# Substitutions in a minibinder against an HPt domain-containing protein

The target is an HPt domain-containing protein from Bacillariophyta.

Target sequence, possibly a single domain: MSTQVIDWDEAMQQCGEDEEFLRELLGDLRDETNTQMAKMEEVIRNPTGSPFVELHRAAHVIKGAASNLMCSQLRDTALALESAATSAANAPDGATNPAVIDTVKAKFEELKNAVCLYNAHLTSLNV

Starting binder sequence: MSEEELEELLKKLGPEDSKAGGEESGEDEVEEGLYWFLKTLLRLRERYPHHPNIVDSFIEQIIEAYEENPDDIDMEEFRELQRATMKELKSQ

Predicted starting complex, target first:
């Protein structure tokens, strides 16, 4: 279940069995997800200002978009990163605490893997 | 609702208008699920152009619910309504 990229039957039911409609929406999710991943890669590479807030914001966007398309792995990994980033932003020494930073980076890598699986799956569908 | 009003609402709900610096602000943070859901409905409108009033009525219901109580949005109810709306569209 958690390894399934898209619950296809449920997504098709949500889309009235209109596969072309579903395929358009899946492409939209890919585009938004890739945009947010690029933003997060830059924040991690060049942390300035409030990097945990920026990671929270980007993860929040992915979570919202994925929730509407039965892509539970994307949603759940985005939620996990969002939660870790929020906790890190609220921690008194989060910006300099290696354990806090490592936790956020681990959740980012989990999300990155989910995005890679999603993108590969869409390629296999010719989306 | 006019096309201009809808575009303005989508810009307000979109990720670029998210509150800057806000970590966790339930009052000001827009539910991102709603933004993407409305974009989904706009694609649905394009897909079924012969019956725009059906999709527009659904969009108006969502906007009314948001304006009445934005903190009390239940996205599962909207997803159920989408399924019912698509059944109606396909029966045309």
């Amino acid at each position: 279940m958690s390894t399934q990229v898209i619950d296809w039957d449920e997504a098709m039911q949500q889309c009235g069995e209109d596969e072309e409609f579903l395929r358009e929406l899946l492409g939209d999710l890919r585009d938004e997800t890739n945009t947010q991943m690029a933003k997060m890669e830059e924040v991690i590479r060049n942390p300035t200002g409030s990097p945990f807030v920026e990671l929270h914001r980007a993860a929040h966007v992915i979570k919202g978009a994925a929730s509407n398309l039965m892509c539970s792995q994307l949603r759940d990994t985005a939620l996990a990163l969002e939660s870790a980033a929020t906790s890190a932003a609220n921690a008194p020494d989060g910006a300099t605490n290696p354990a806090v930073i490592d936790t956020v980076k681990a959740k980012f890598e989990e999300l990155k893997n989910a995005v890679c699986l999603y993108n590969a799956h869409l390629t296999s569908l010719n989306v | 609702m006019s096309e201009e009003e809808l575009e303005e609402l989508l810009k307000k709900l979109g990720p670029e208008d998210s509150k800057a610096g806000g970590e966790e602000s339930g009052e000001d943070e827009v539910e991102e699920g709603l933004y993407w859901f409305l974009k989904t409905l706009l694609r649905l409108r394009e897909r079924y152009p012969h019956h725009p009033n059906i999709v527009d009525s659904f969009i108006e219901q969502i906007i009314e619910a948001y304006e009445e109580n934005p903190d009390d949005i239940d996205m599962e109810e909207f997803r159920e309504l989408q399924r019912a709306t698509m059944k109606e569209l396909k029966s045309q």

Every binding outcome here derives from a predicted interface score, and the structures too are computed, not measured.

## Helices 3 and 5 and the adjoining loops

The first design combines p.Glu29Arg and p.Tyr48Phe and is level with the starting binder by the score. Both are loop positions. Arg29 does not keep the contact of Glu29 with target His60, and Phe48 lacks the hydroxyl needed for the hydrogen bond to target Asp18. Neither interaction appears essential, although new contacts of binder Trp36 with target Leu25 and Leu69 may compensate. The starting binder remains the best design so far.

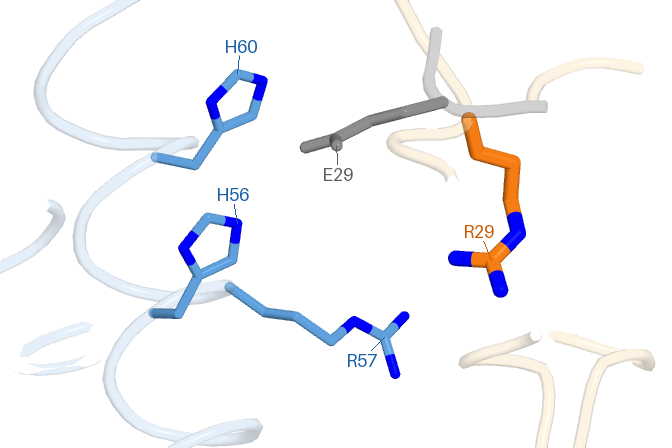
The site of p.Glu29Arg, with the old side chain in gray, the new one in orange, and target His56, Arg57 and His60 in blue. Only one of the repeated predictions is pictured each time, with dashes for its possible hydrogen bonds; a bond that most other predictions lack is treated as absent in the text.

Together, p.Thr40Tyr and p.Arg83Tyr are predicted to weaken binding greatly. In helix 3, Tyr40 reaches target Phe21 as well as the Leu25 that threonine touches. In helix 5, Tyr83 lies against target Gln13, giving up the arginine's hydrogen bond to Gln14, while binder Arg79 loses its hydrogen bonds to target Gln14 and Asn68. The bulky rings may disrupt this polar network, but their effects cannot be separated. Neither is kept.

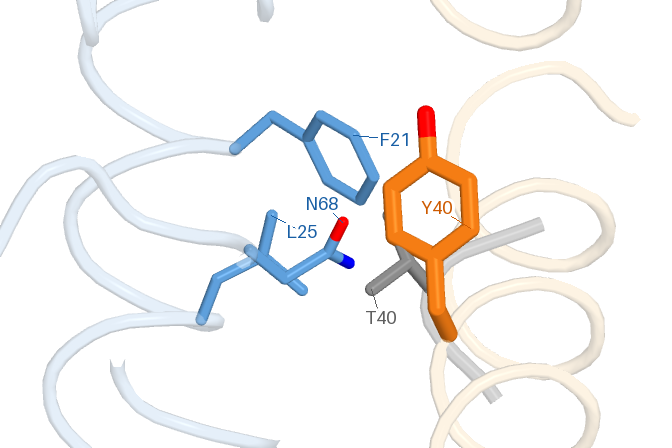
Substitution p.Thr40Tyr beside target Phe21, Leu25 and Asn68.

On its own, p.Met86Lys is predicted to be severely damaging. Met86, in helix 5, rests against target Cys15, Gly16 and Phe21, whereas the lysine design cannot be placed reliably on the target. A plausible cause is the cost of bringing a charge into a largely nonpolar contact, and methionine stays.

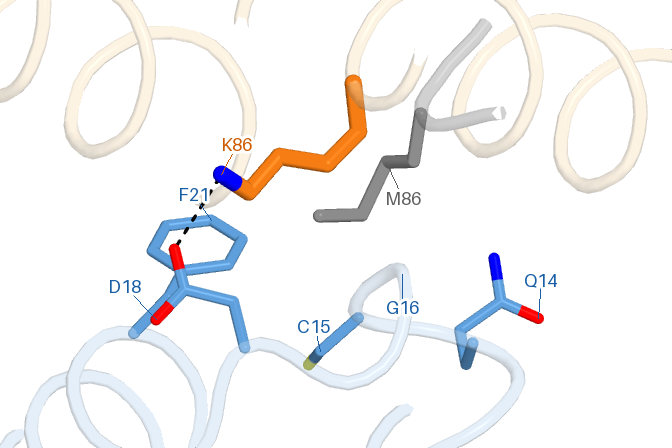
Substitution p.Met86Lys among target Gln14, Cys15, Gly16, Asp18 and Phe21.

A design carrying p.Arg83Phe and p.Lys90Met, both in helix 5, is far inferior by the score and is discarded. Originally Arg83 hydrogen-bonds to target Gln14 and Lys90 touches target Gly16; the new complex is too uncertain to describe. Phenylalanine cannot supply that hydrogen bond, which may matter, but the change at position 90 could also contribute.

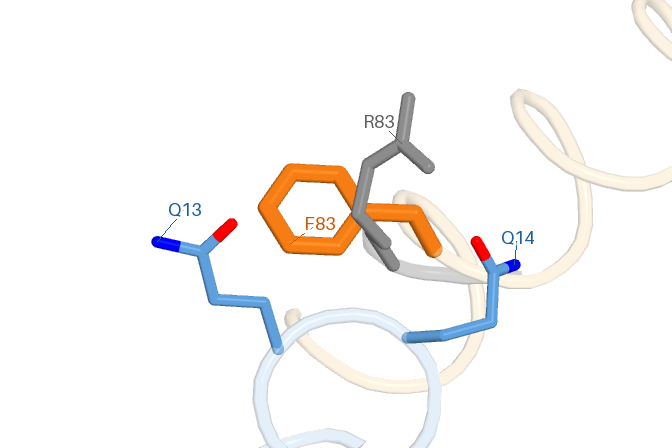
Substitution p.Arg83Phe with target Gln13 and Gln14.

In helix 3, p.Thr40Ser is predicted to be tolerated, with no clear gain. Serine touches target Leu25 as threonine does, suggesting that the extra methyl group contributes little. Binder Arg43 loses contact with that leucine, and binder Gln82 loses part of its interaction with target Gln14, at no evident cost. Thr40 is retained.

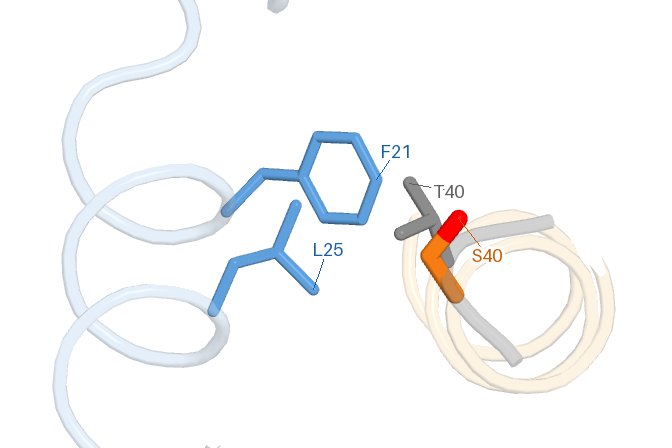
Substitution p.Thr40Ser next to target Phe21 and Leu25.

## Helix 3 and the loop leading into it

The loop substitutions p.Glu29Ala and p.Glu32Ile leave predicted binding about the same and are not carried forward. Ala29 only grazes target His60, against which Glu29 rests, while Ile32 preserves its predecessor's contacts with target His60 and Val61. Neither negative charge seems necessary here.

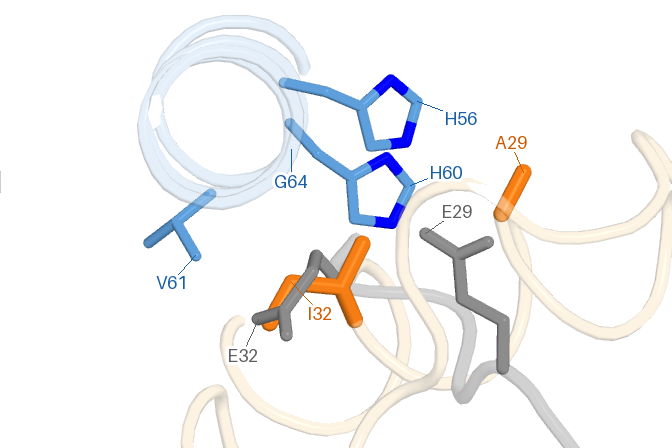
Substitutions p.Glu32Ile and p.Glu29Ala with target His56, His60, Val61 and Gly64.

With p.Phe37Tyr and p.Leu44Glu in helix 3, the binder underperforms badly in silico. Before the change, Phe37 only brushes target Asn68 and Leu44 sits against target Phe21; afterwards no dependable binding arrangement emerges. A carboxylate would be a poor partner for that aromatic ring, although this design does not isolate its effect. Both substitutions are dropped.

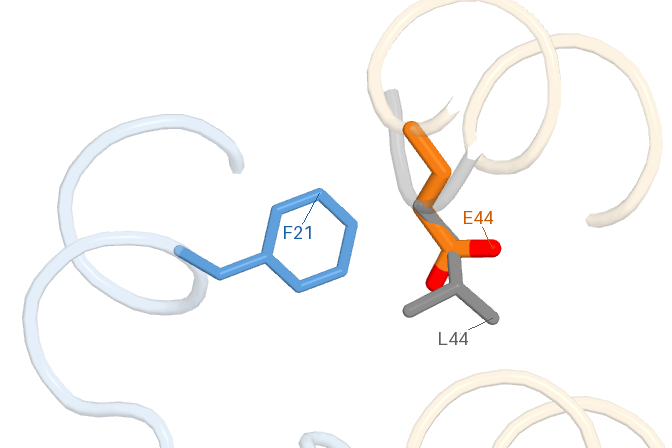
Substitution p.Leu44Glu beside target Phe21.

The p.Gly33Thr design performs on a par with the starting binder in silico. This loop residue hydrogen-bonds to target Asn68 through its backbone, and threonine does the same. There appears to be room for a small side chain but no benefit from it, so glycine remains.

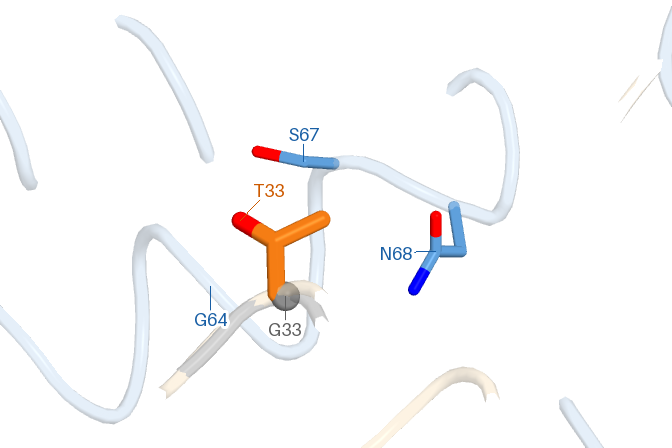
Substitution p.Gly33Thr near target Gly64, Ser67 and Asn68.

On its own, p.Trp36Phe is predicted to strengthen binding greatly. In helix 3, Trp36 contacts target Asp28, Glu32 and Ala65. Phe36 keeps target Asp28 and Ala65 but exchanges Glu32 for Leu29 and Leu69, suggesting that the smaller ring fits better into the hydrophobic surface between the target's helices. The preceding loop may also contribute, since binder Val30 gains a backbone hydrogen bond to target His60 and binder Glu32 now touches target Gly64. Despite a lost salt bridge between binder Arg43 and target Glu24, this becomes the best design so far.

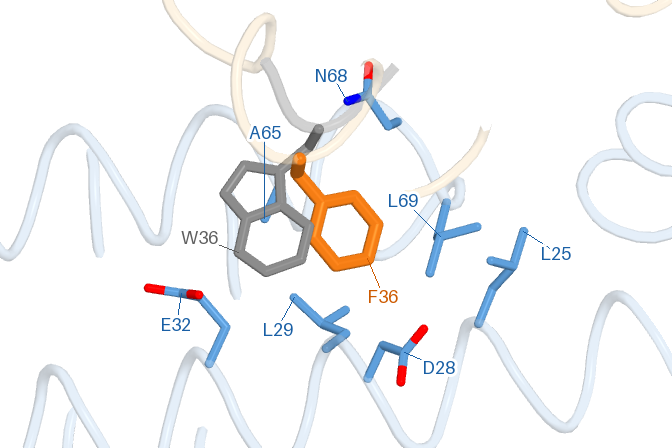
Substitution p.Trp36Phe among target Leu25, Asp28, Leu29, Glu32, Ala65, Asn68 and Leu69.

Adding p.Asp28Lys and p.Glu32Ala to the Phe36 design gives a binder that is superior by the score. Loop position 28 has no lasting contact with the target before or after. In this background, binder Glu32 touches target His60, Lys63 and Gly64 and forms a salt bridge with Lys63; Ala32 keeps only the contact and backbone hydrogen bond with His60. The contacts therefore do not explain the gain. A less negative loop may suit this acidic target, but neither substitution can be credited alone. Both join Phe36 in the best design so far.

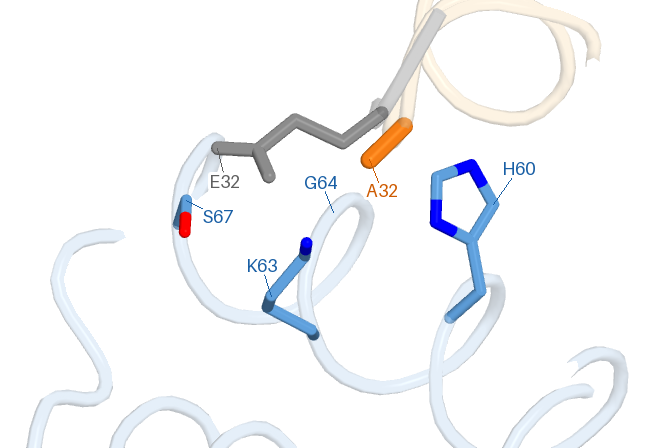
Substitution p.Glu32Ala with target His60, Lys63, Gly64 and Ser67.

## The N-terminal segment and the contacts around target Gln14

Against this updated design, p.Pro15Glu makes no appreciable difference by the score. Neither proline nor glutamate at this loop position engages the target consistently. Elsewhere, the backbone of binder Ala20 gains a hydrogen bond to target Arg57 and binder Thr40 reaches target Phe21, but the substitution is not adopted.

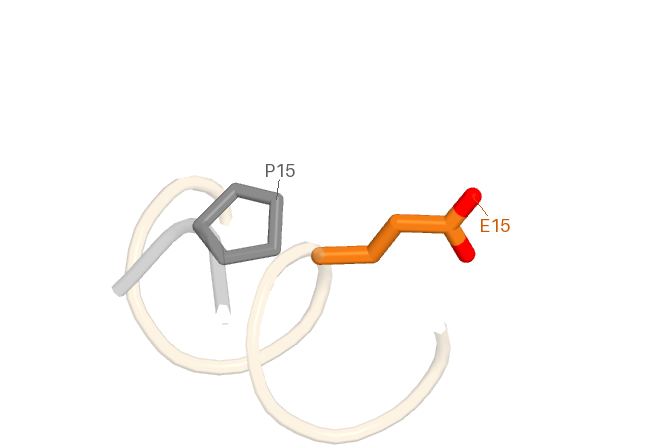
Substitution p.Pro15Glu, with no target residue near enough to draw.

Another loop substitution, p.Ser18Glu, is predicted to be neutral and is set aside. Position 18 lacks a stable partner on the target with either side chain. Binder Arg43 regains its salt bridge to target Glu24 and binder Thr40 touches target Phe21, which illustrates that added contacts need not improve a prediction.

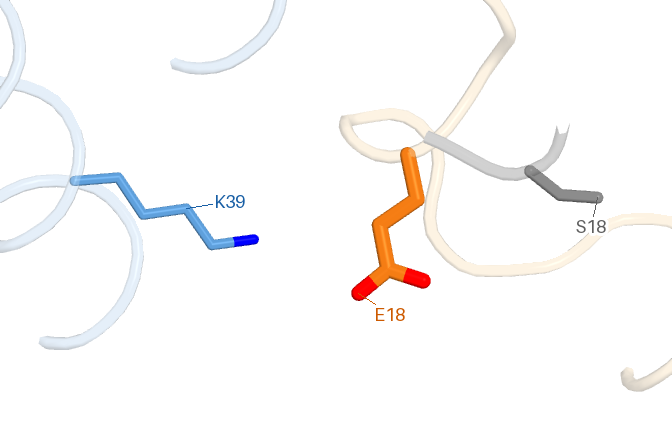
Substitution p.Ser18Glu and target Lys39, with the old binder overlaid on the new pose.

In helix 5, p.Arg79His is predicted to be tolerated, without advantage. Histidine preserves the arginine's contact and backbone hydrogen bond with target Gln14 and its hydrogen bond to target Asn68, and it also lies against Asn68. Hydrogen bonding may thus matter more here than a full positive charge. Arg79 stays.

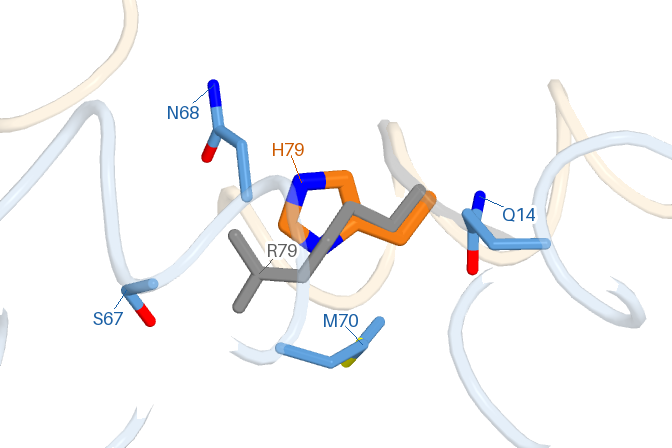
Substitution p.Arg79His with target Gln14, Ser67, Asn68 and Met70.

The p.Lys19Arg design matches the best design so far in silico and does not replace it. This helix 2 position makes no persistent contact with the target in either form, and the exchange conserves its charge.

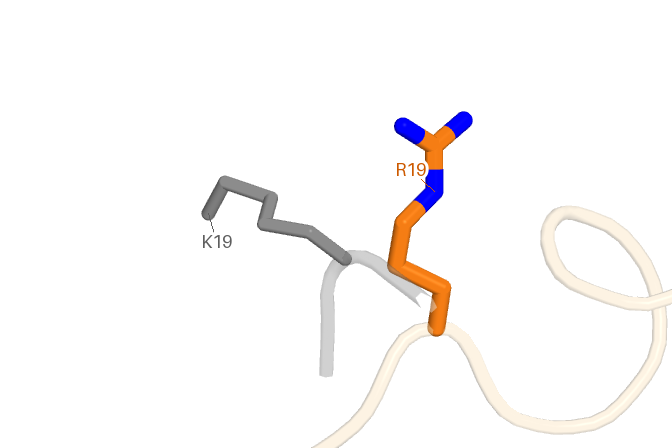
Substitution p.Lys19Arg, with no target residue within drawing range.

Combining p.Ser18Glu with p.Arg79His leaves predicted binding essentially unchanged. Glu18, like serine, finds no regular partner, and His79 again maintains the hydrogen bonds to target Gln14 and Asn68. These individually neutral substitutions show no sign of cooperating, and the pair is not kept.

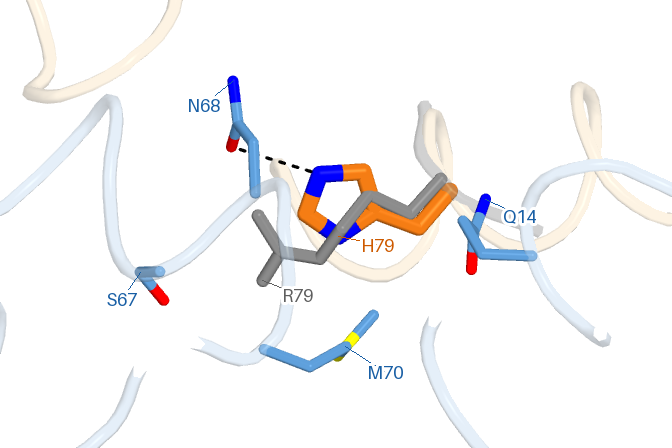
Substitution p.Arg79His in the combined design, beside target Gln14, Ser67, Asn68 and Met70.

A design with p.Asp17Glu and p.Gln82Met is equivalent to the best design so far by the score. Loop residue 17 has no sustained target contact either way. In helix 5, Met82 loses the glutamine's hydrogen bond to the backbone of target Gln14, still touches that residue, and extends to target Phe21. Nonpolar contact may offset the lost bond. Neither substitution is retained.

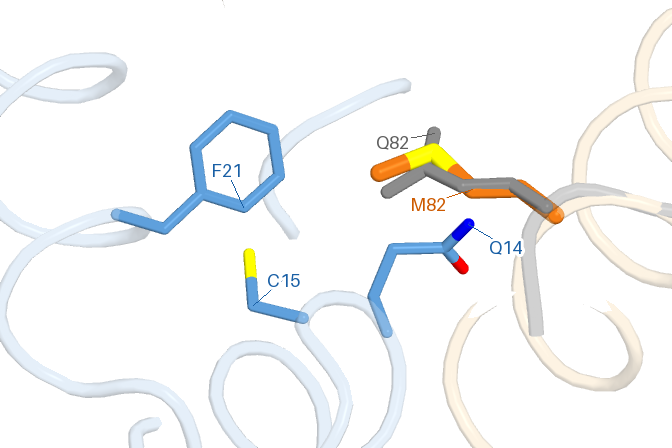
Substitution p.Gln82Met near target Gln14, Cys15 and Phe21.

## Helix 2, the following loop and helix 5

The charge reversal p.Glu23Arg is predicted to be tolerated but brings no improvement. Glu23, in helix 2, forms a salt bridge with target Arg57, whereas Arg23 has no consistent contact. This peripheral ion pair probably contributes little, as is common for those exposed to water. Glutamate stays in place.

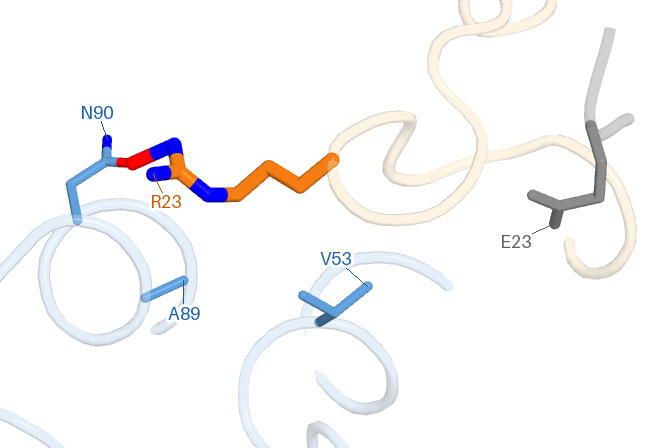
Substitution p.Glu23Arg with target Val53, Ala89 and Asn90, the old binder superposed on the new pose.

With p.Val30Met, the binder is predicted to bind about as tightly as before, and valine is kept. Either loop residue hydrogen-bonds to target His60 through its backbone, which may explain why the side chain matters little. Elsewhere, a salt bridge forms between binder Asp17 and target Lys39, while that between binder Lys39 and target Glu32 disappears.

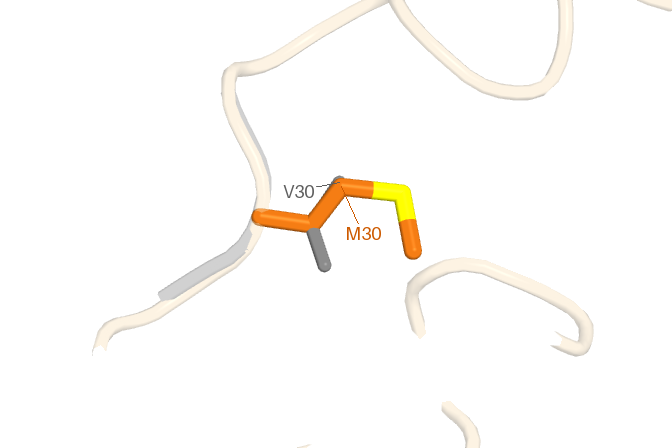
Substitution p.Val30Met, with no target residue close enough to show.

In helix 5, p.Met86Arg is predicted to make the design bind much more weakly. Arginine still touches target Phe21 but leaves Cys15 and Gly16 to form salt bridges with target Glu24 and Asp28. The binder shifts: its Pro15 meets target Arg57 and Val61, while its Glu29 loses a hydrogen bond to target His56 and contact with His60. As with lysine, a charged side chain seems unable to replace the nonpolar fit of methionine, even with new salt bridges. The substitution is rejected.

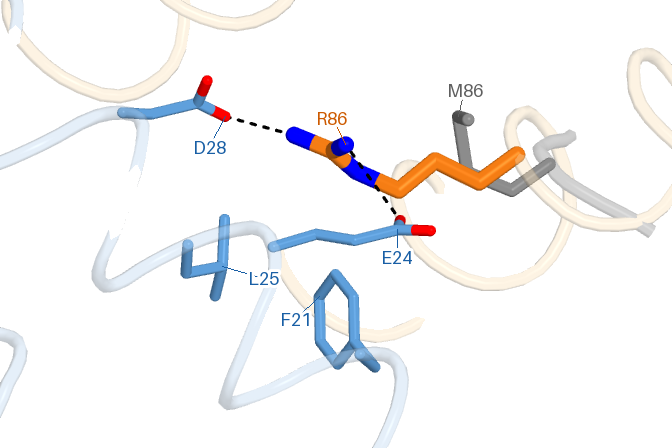
Substitution p.Met86Arg with target Phe21, Glu24, Leu25 and Asp28, the old binder overlaid on the new pose.

## The interface as a whole

The best design overall carries p.Asp28Lys, p.Glu32Ala and p.Trp36Phe. It far outperforms the starting binder in silico, and its interface is predicted with confidence.

Final binder sequence: MSEEELEELLKKLGPEDSKAGGEESGEKEVEAGLYFFLKTLLRLRERYPHHPNIVDSFIEQIIEAYEENPDDIDMEEFRELQRATMKELKSQ

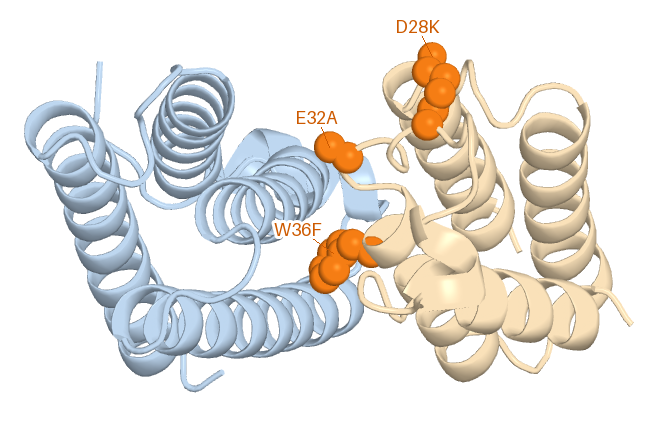
The final complex, with the target in pale blue, the binder in pale orange, and the side chains from p.Asp28Lys, p.Glu32Ala and p.Trp36Phe as orange spheres.

The predictions favor a nonpolar core on binder helices 3 and 5. The clearest preferences are for phenylalanine over tryptophan at position 36, against target Leu29, Ala65 and Leu69, and for methionine over lysine or arginine at position 86, against target Cys15, Gly16 and Phe21. Binder Leu44 and a small residue at position 40, threonine or serine, cover target Phe21 and Leu25.

Polar contacts border this core in the model. Binder Lys39, Arg43 and Arg47 pair with acidic target residues, and binder Arg79, Gln82 and Arg83 gather around target Gln14, with histidine tolerated at 79 and methionine at 82. Binder positions 30, 32 and 33 hold target His60 and Asn68 through the backbone and accept varied side chains, and the less acidic loop with Lys28 and Ala32 is preferred. The changes tried between positions 15 and 23 offer no predicted gain.

Above all, the predictions argue against a positive charge at position 86. They also disfavor designs with glutamate at 44, tyrosine at 40 or an aromatic residue at 83, although each of these appears only alongside another substitution.